The starting design was an antibody Fv directed against a bacterial bis(5'-nucleosyl)-tetraphosphatase (asymmetrical).

Target sequence: MNKEFSAGAVIFKREGDKILFLVIYSKRNNIWSFPKGHLERGETEKQAALREIKEEVGLDNLQFVEGFIEKIRYDTVSKRLPFQGERIEKYVTYFLCEIKFQDIIVDGREIADYKFLPLDKAEQMIKFRNLTILLRRAYDFLQGM

Starting design: VH: QVQLQESGPGLVKPSETLSLTCTVSGFFISSYFWHWVRQAPGKGLEWLGVIDSRGITLYNTPFTSRLTISVDTSKNQFSLKLSSVTAADTAVYYCAREYNHVIDHWGQGTLVTVSS VL: EIVLTQSPDFQSVTPKEKVTITCRASQSVFDELHWYQQKPDQSPKLLIKHASELVSGIPSRFSGSGSGTDFTLTINSLEAEDAATYYCQQAIYSPSTFGQGTKLEIK

Predicted structure:
Amino acid sequence: MNKEFSAGAVIFKREGDKILFLVIYSKRNNIWSFPKGHLERGETEKQAALREIKEEVGLDNLQFVEGFIEKIRYDTVSKRLPFQGERIEKYVTYFLCEIKFQDIIVDGREIADYKFLPLDKAEQMIKFRNLTILLRRAYDFLQGM
Amino acid sequence: QVQLQESGPGLVKPSETLSLTCTVSGFFISSYFWHWVRQAPGKGLEWLGVIDSRGITLYNTPFTSRLTISVDTSKNQFSLKLSSVTAADTAVYYCAREYNHVIDHWGQGTLVTVSS
Amino acid sequence: EIVLTQSPDFQSVTPKEKVTITCRASQSVFDELHWYQQKPDQSPKLLIKHASELVSGIPSRFSGSGSGTDFTLTINSLEAEDAATYYCQQAIYSPSTFGQGTKLEIK
Repeated sequence: MNKEFSAGAVIFKREGDKILFLVIYSKRNNIWSFPKGHLERGETEKQAALREIKEEVGLDNLQFVEGFIEKIRYDTVSKRLPFQGERIEKYVTYFLCEIKFQDIIVDGREIADYKFLPLDKAEQMIKFRNLTILLRRAYDFLQGM
Repeated sequence: QVQLQESGPGLVKPSETLSLTCTVSGFFISSYFWHWVRQAPGKGLEWLGVIDSRGITLYNTPFTSRLTISVDTSKNQFSLKLSSVTAADTAVYYCAREYNHVIDHWGQGTLVTVSS
Repeated sequence: EIVLTQSPDFQSVTPKEKVTITCRASQSVFDELHWYQQKPDQSPKLLIKHASELVSGIPSRFSGSGSGTDFTLTINSLEAEDAATYYCQQAIYSPSTFGQGTKLEIK
């Protein structure tokens, strides 16, 4: 089975004592999720995550939280060349990134909307089970800092 | 060979806590997703919840206030506790393994009857 | 929550007949729809994964098709041992859900 590799991040900001997570609406999948995209030739996972975050939500001043790297693997039908229409193994690496105050600018083509939400509200929006688990891991990690 | 075996009391009194353990052999519990599913007599399958390898749980909405799923990696076991049971909780309870969004192994099931 | 609706609820069938069971999802589950067989007093058994992948050891008379919201399980030449209840299932979304079941009985 062919493999595809992507990278992205759980992005949060602090407002006082509250942690707010960025959730984005993917037109391709018709779901709320986190920013991610395919690795390009010669990129590290962090480089791909930064590039995709900038492309999808216009953020370029991100601070990586040291020690948080979560990998998700699943089978799916590819939506990209060269394997479009084939079942593939997909590997997504998620980092945890803090932003300070910065405006979100969605690309409008692949990403239609965004919200900053506390954990309980973000969990209500995130429907894919693997992403709900990722969100809880991110929250637990931040609480243990 | 992968095997899952449910264990626990077959009879529980109303208002008490139903407690079951699933013992896993043939692979490490720390590698997969682990489900509890039940089936009331003559009825269909009802998903209760799942626990991942690091202890994160997701529960079916009606059970969020009563259900606890936990894992004990040292014993290669995971467990279910369902509090405040009624006759409606009488069912066969299955533990199950998931790999890649597919439940590919089931325990034999154990009947738990809630009766005074 | 993703509702999976099976049809029919019950079917009385003759050996050697072709049997078709459908499962309709309330929203797309892509190809992440799985089929289980449950014989009386037994645990469910996985037949088909990812809509159309036949599980090793399952007879080739079983097949699955579909994607998105509409899925079909087919038994091309029914055997007496196929009398059972059949369930579809998804776990890509939380909560995981099962169809209500389709019971096949032999005439």

Residues are numbered sequentially along each chain, not by an antibody scheme. All structures and binding changes described here came from computation, and none was checked by experiment.

The heavy chain lay against a target helix, with heavy-chain F33, I56 and L58 around target I133. Heavy-chain E98, D52 and R54 formed salt bridges with target R129, R137 and E70, respectively, while CDR-H3 reached a strand carrying target R73 and D75. The light chain covered the target loop at K127 and F128, and set three acidic side chains against target R87.

## Mutant 1: heavy-chain F33E and E98W

Heavy-chain F33, in CDR-H1, rested on target R129 and I133, and heavy-chain E98, in CDR-H3, paired with that same arginine. Replacing both caused a large predicted loss, so the starting design remained the running best. The mutant could not be placed reliably. Losing an aromatic contact and a salt bridge together may have undermined the site around target R129.

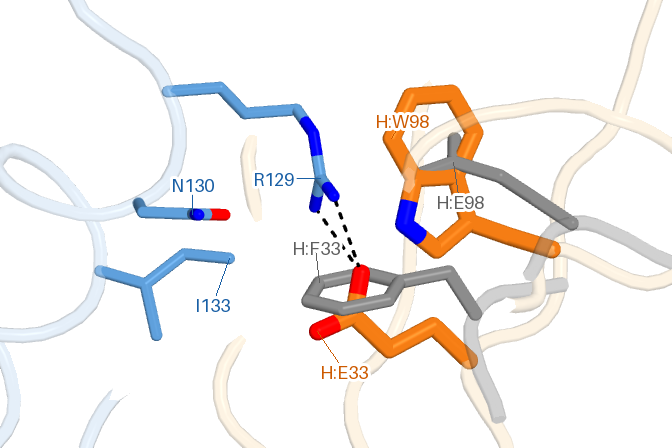
Heavy-chain F33E and E98W beside target R129, N130 and I133, with old side chains in gray, new ones in orange and target residues in blue. These views use one predicted model apiece and draw its polar contacts as dashes; the text counts only contacts that most of the models share.

## Mutant 2: heavy-chain L58D

This mutation put aspartate in place of a CDR-H2 leucine lying against target R129 and I133. Predicted affinity decreased sharply, and the leucine was kept. No dependable binding pose emerged. Despite the nearby arginine, the position probably needs nonpolar surface that a short, charged side chain cannot supply.

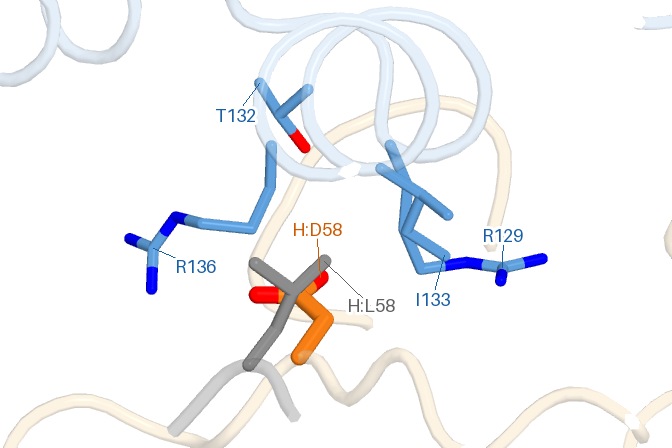
Heavy-chain L58D with target R129, T132, I133 and R136.

## Mutant 3: heavy-chain D52F and I56E

In CDR-H2, heavy-chain D52 formed a salt bridge with target R137, while heavy-chain I56 nestled among target I133, R136 and R137. The double mutant was expected to be a much weaker binder and was dropped. Its placement was too uncertain to assign contacts. A charge against target I133 may again have been costly, although the removed salt bridge could also have mattered.

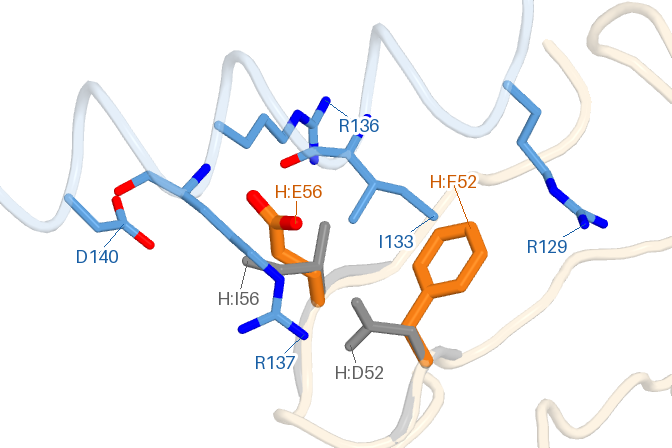
Heavy-chain D52F and I56E, laid onto the earlier design's pose, near target I133, R136 and R137.

## Mutant 4: heavy-chain N100S

Heavy-chain N100, in CDR-H3, leaned on target D75 and hydrogen-bonded to both its side chain and its backbone. Serine brought a predicted gain, and this mutant became the running best. Only the bond to the target backbone remained, so the contacts do not explain the improvement. A smaller residue may simply have fitted more easily beside the strand.

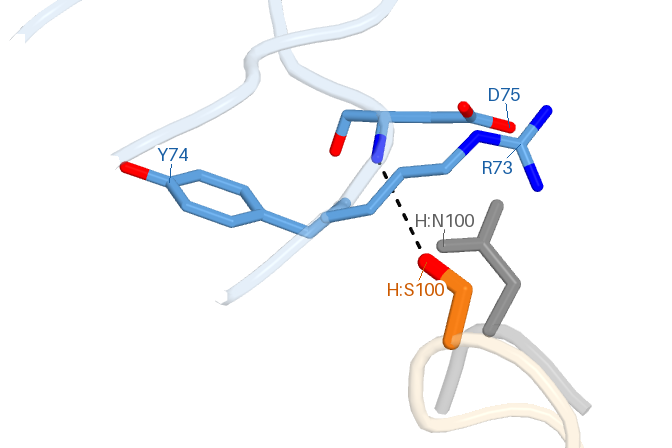
Heavy-chain N100S beside target R73, Y74 and D75.

## Mutant 5: heavy-chain H101D and light-chain E53T

In the running best, heavy-chain H101 of CDR-H3 hydrogen-bonded to target N130, and light-chain E53 of CDR-L2 only grazed target R87. Predicted affinity decreased, and the pair was set aside.

The aspartate lay against target Y74, while the threonine had no lasting contact. The bond from heavy-chain S100 to the target D75 backbone disappeared, though light-chain H50 gained a hydrogen bond to that residue. Disturbed CDR-H3 bonding is a plausible cause, but neither mutation was tested alone.

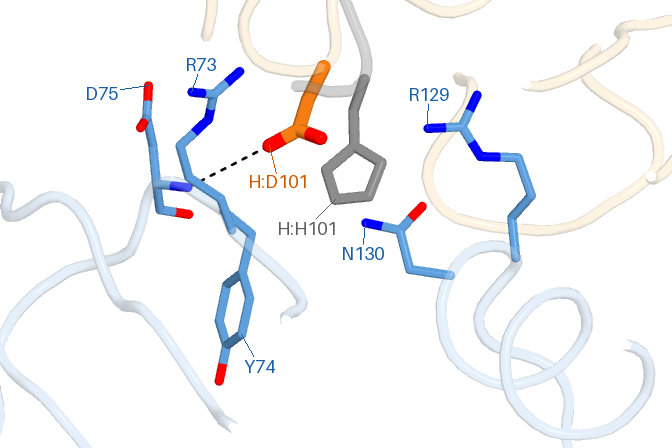
Heavy-chain H101D with target Y74, D75 and N130.

## Mutant 6: light-chain H50Q and Y93W

Light-chain H50, in CDR-L2, touched target D75 and R87 and hydrogen-bonded to the latter. Light-chain Y93, in CDR-L3, covered target K127 and F128. The result was a large predicted loss, and neither mutation was kept.

Glutamine preserved the contacts with target R87 but not D75, and tryptophan added target I31 to its neighbors. These modest shifts do not readily explain so large an effect.

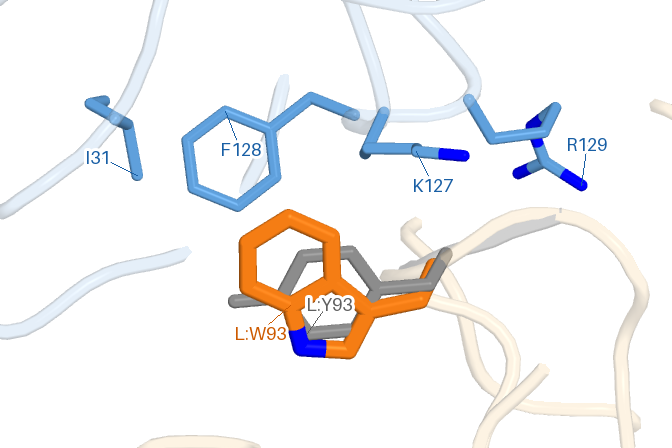
Light-chain Y93W against target I31, K127 and F128.

## Mutant 7: heavy-chain Y99R and light-chain D31F

Heavy-chain Y99, in CDR-H3, lay against target R73 and hydrogen-bonded to it, while light-chain D31, in CDR-L1, formed a salt bridge with target R87. Predicted affinity was essentially unchanged, and the running best stood.

The new arginine found no stable partner, whereas phenylalanine spread across target D75, T76, V77 and R87. Heavy-chain S100 lost its bond to the target backbone, and acidic light-chain E32 and E53 came close to target D75. The added packing may have offset these costs.

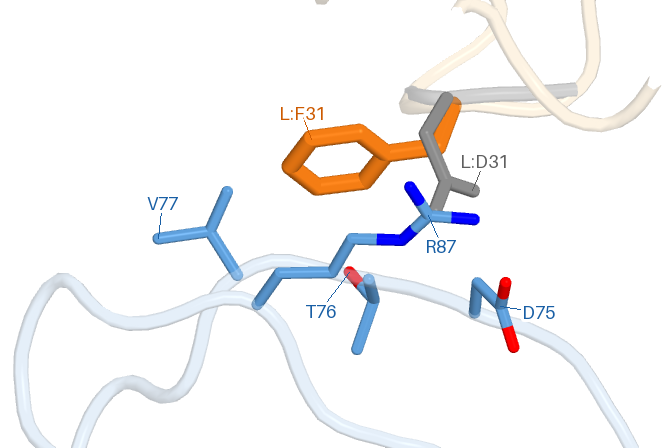
Light-chain D31F near target D75, T76, V77 and R87, with the old binder laid onto the new pose.

## Mutant 8: light-chain F30Y and D31R

These CDR-L1 neighbors had different partners: light-chain F30 touched target F128, and light-chain D31 paired with target R87. The mutant was expected to bind about as well as the running best and was not adopted.

Tyrosine kept the aromatic contact, arginine faced the like charge of target R87, and heavy-chain S100 again lost its bond to the target backbone. Tolerance of this charge reversal suggests that the salt bridge contributed little.

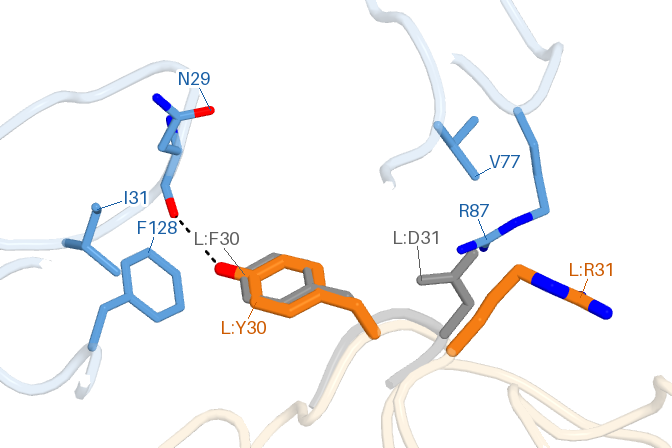
Light-chain F30Y and D31R with target V77, R87 and F128.

## Mutant 9: heavy-chain Y99D and light-chain E53T

The heavy-chain tyrosine that bonded to target R73 was replaced together with the light-chain glutamate that brushed target R87. Predicted affinity increased, and both mutations joined the running best.

Heavy-chain D99 formed a salt bridge with target R73, while light-chain T53 made no persistent contact. Charge pairing is the likeliest explanation, consistent with arginine finding no partner at the same position, although a contribution from the threonine cannot be excluded.

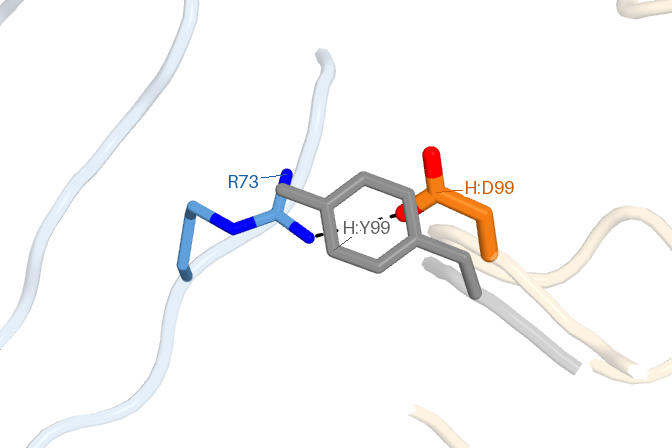
Heavy-chain Y99D beside target R73.

## Mutant 10: light-chain H50K

Light-chain H50 now rested on target R87. Lysine produced no clear predicted change, so histidine stayed. The lysine formed a salt bridge with target D75 and bonded to its backbone, and heavy-chain S100 also gained a hydrogen bond to that residue. However, the lysine lay against positively charged target R87, so attraction and repulsion may have cancelled.

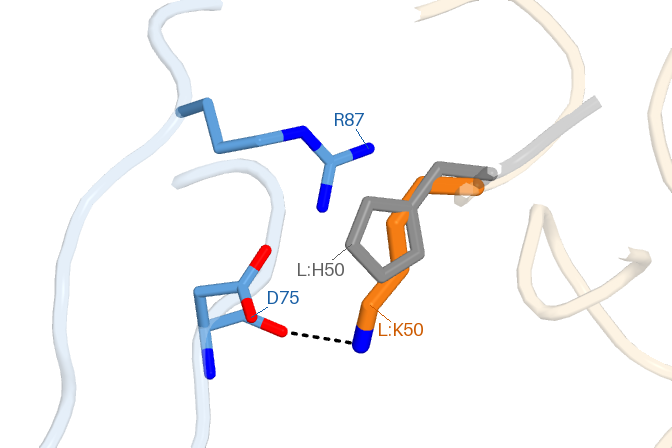
Light-chain H50K with target D75 and R87.

## Mutant 11: heavy-chain F33Y and light-chain E32Q

Heavy-chain F33 sat on target R129 and I133, while light-chain E32, in CDR-L1, made only glancing contact with target D75 and R87. This mutant was expected to be a stronger binder and became the running best.

Tyrosine retained contact with target I133 and both touched and hydrogen-bonded to target N130. Glutamine bonded to the target D75 backbone, with no negative charge to repel that acidic residue. Either mutation, or both, could have supplied the gain.

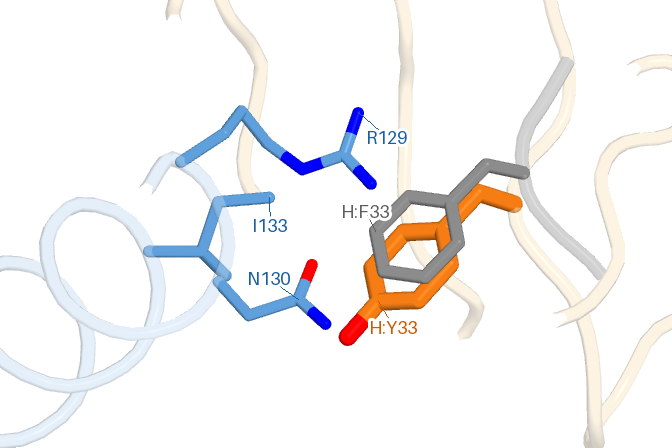
Heavy-chain F33Y against target R129, N130 and I133.

## Mutant 12: heavy-chain S100D

By this point, heavy-chain S100 hydrogen-bonded to target R73 and touched target Y74. Aspartate gave a predicted loss, and serine was retained. The new residue contacted target Y74 and D75 and bonded to the latter's backbone, but it also brought two carboxylates together. That repulsion, perhaps with the extra bulk it shares with asparagine, probably outweighed the new contacts.

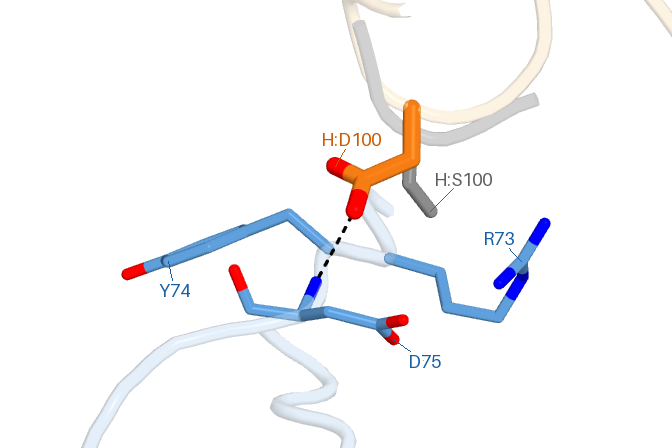
Heavy-chain S100D beside target R73, Y74 and D75.

## Mutant 13: heavy-chain H35Y and E98Q

Heavy-chain H35, in CDR-H1, scarcely reached target R129, the salt-bridge partner of heavy-chain E98. Predicted affinity decreased greatly, leaving the running best as it was.

Both new residues hydrogen-bonded to target R129. Elsewhere, heavy-chain R54 lost its packing against target R137, and heavy-chain S100 lost its bond to target R73. Neutral hydrogen bonds may have been poor substitutes for the charge pair, though crowding by tyrosine is also possible.

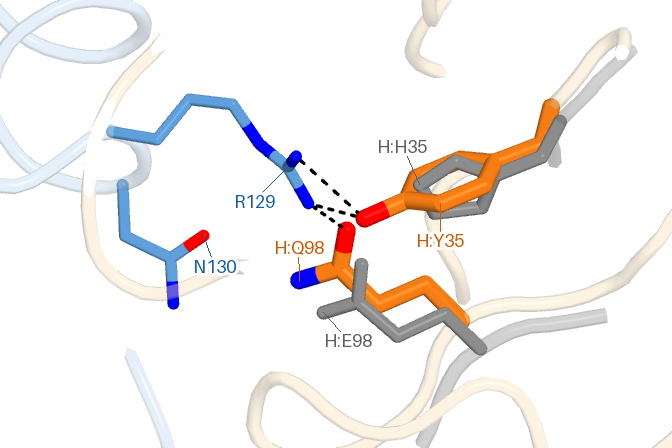
Heavy-chain H35Y and E98Q near target R129 and N130.

## Mutant 14: heavy-chain Y33E and light-chain I92Y

Heavy-chain Y33 contacted target N130 and I133. Light-chain I92, in CDR-L3, touched target F128 and shared a backbone hydrogen bond with target R129. A large predicted loss followed, and both mutations were discarded.

Glutamate traded the ring's contacts for a salt bridge with target R129. Light-chain Y92 kept the isoleucine's contacts, but light-chain F30 lost touch with target F128. The missing heavy-chain ring is a likely cause, as in mutant 1, although neither mutant isolated it.

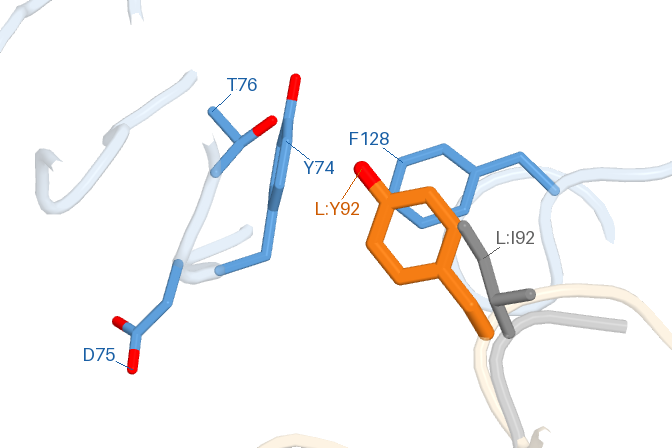
Light-chain I92Y with target Y74, D75, T76 and F128.

## The final design and what the target favors

The best design overall was mutant 11, which was expected to be a much stronger binder than the start. It carried heavy-chain F33Y, Y99D and N100S with light-chain E32Q and E53T.

Final design: VH: QVQLQESGPGLVKPSETLSLTCTVSGFFISSYYWHWVRQAPGKGLEWLGVIDSRGITLYNTPFTSRLTISVDTSKNQFSLKLSSVTAADTAVYYCAREDSHVIDHWGQGTLVTVSS VL: EIVLTQSPDFQSVTPKEKVTITCRASQSVFDQLHWYQQKPDQSPKLLIKHASTLVSGIPSRFSGSGSGTDFTLTINSLEAEDAATYYCQQAIYSPSTFGQGTKLEIK

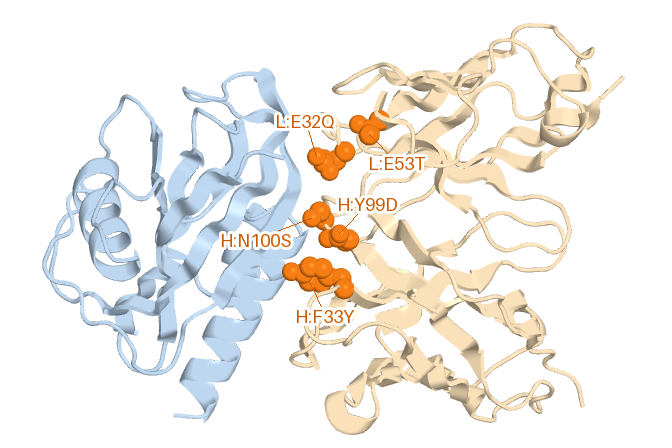
The whole final complex, with the target in pale blue, the binder in pale orange and side chains that differ from the start as orange spheres.

At the target helix, the predictions favored an aromatic residue at heavy-chain 33 and nonpolar residues at heavy-chain 56 and 58 around target I133, with glutamate at heavy-chain 98 paired to target R129. Of these positions, only 58 was tested alone. The adjacent target loop stayed covered by light-chain F30, I92 and Y93, and both mutants with larger residues at light-chain 92 or 93 fared poorly, each alongside another mutation.

Along the target strand, the favored designs had an acid at heavy-chain 99 facing target R73, a small neutral residue at heavy-chain 100, and a neutral amide at light-chain 32 bonding to the target D75 backbone. Light-chain 31 appeared permissive.

The predictions argued against placing an acid beside target D75, removing the charge that meets target R129, or swapping the packing residues around target I133 for acids merely because the helix is rich in arginine.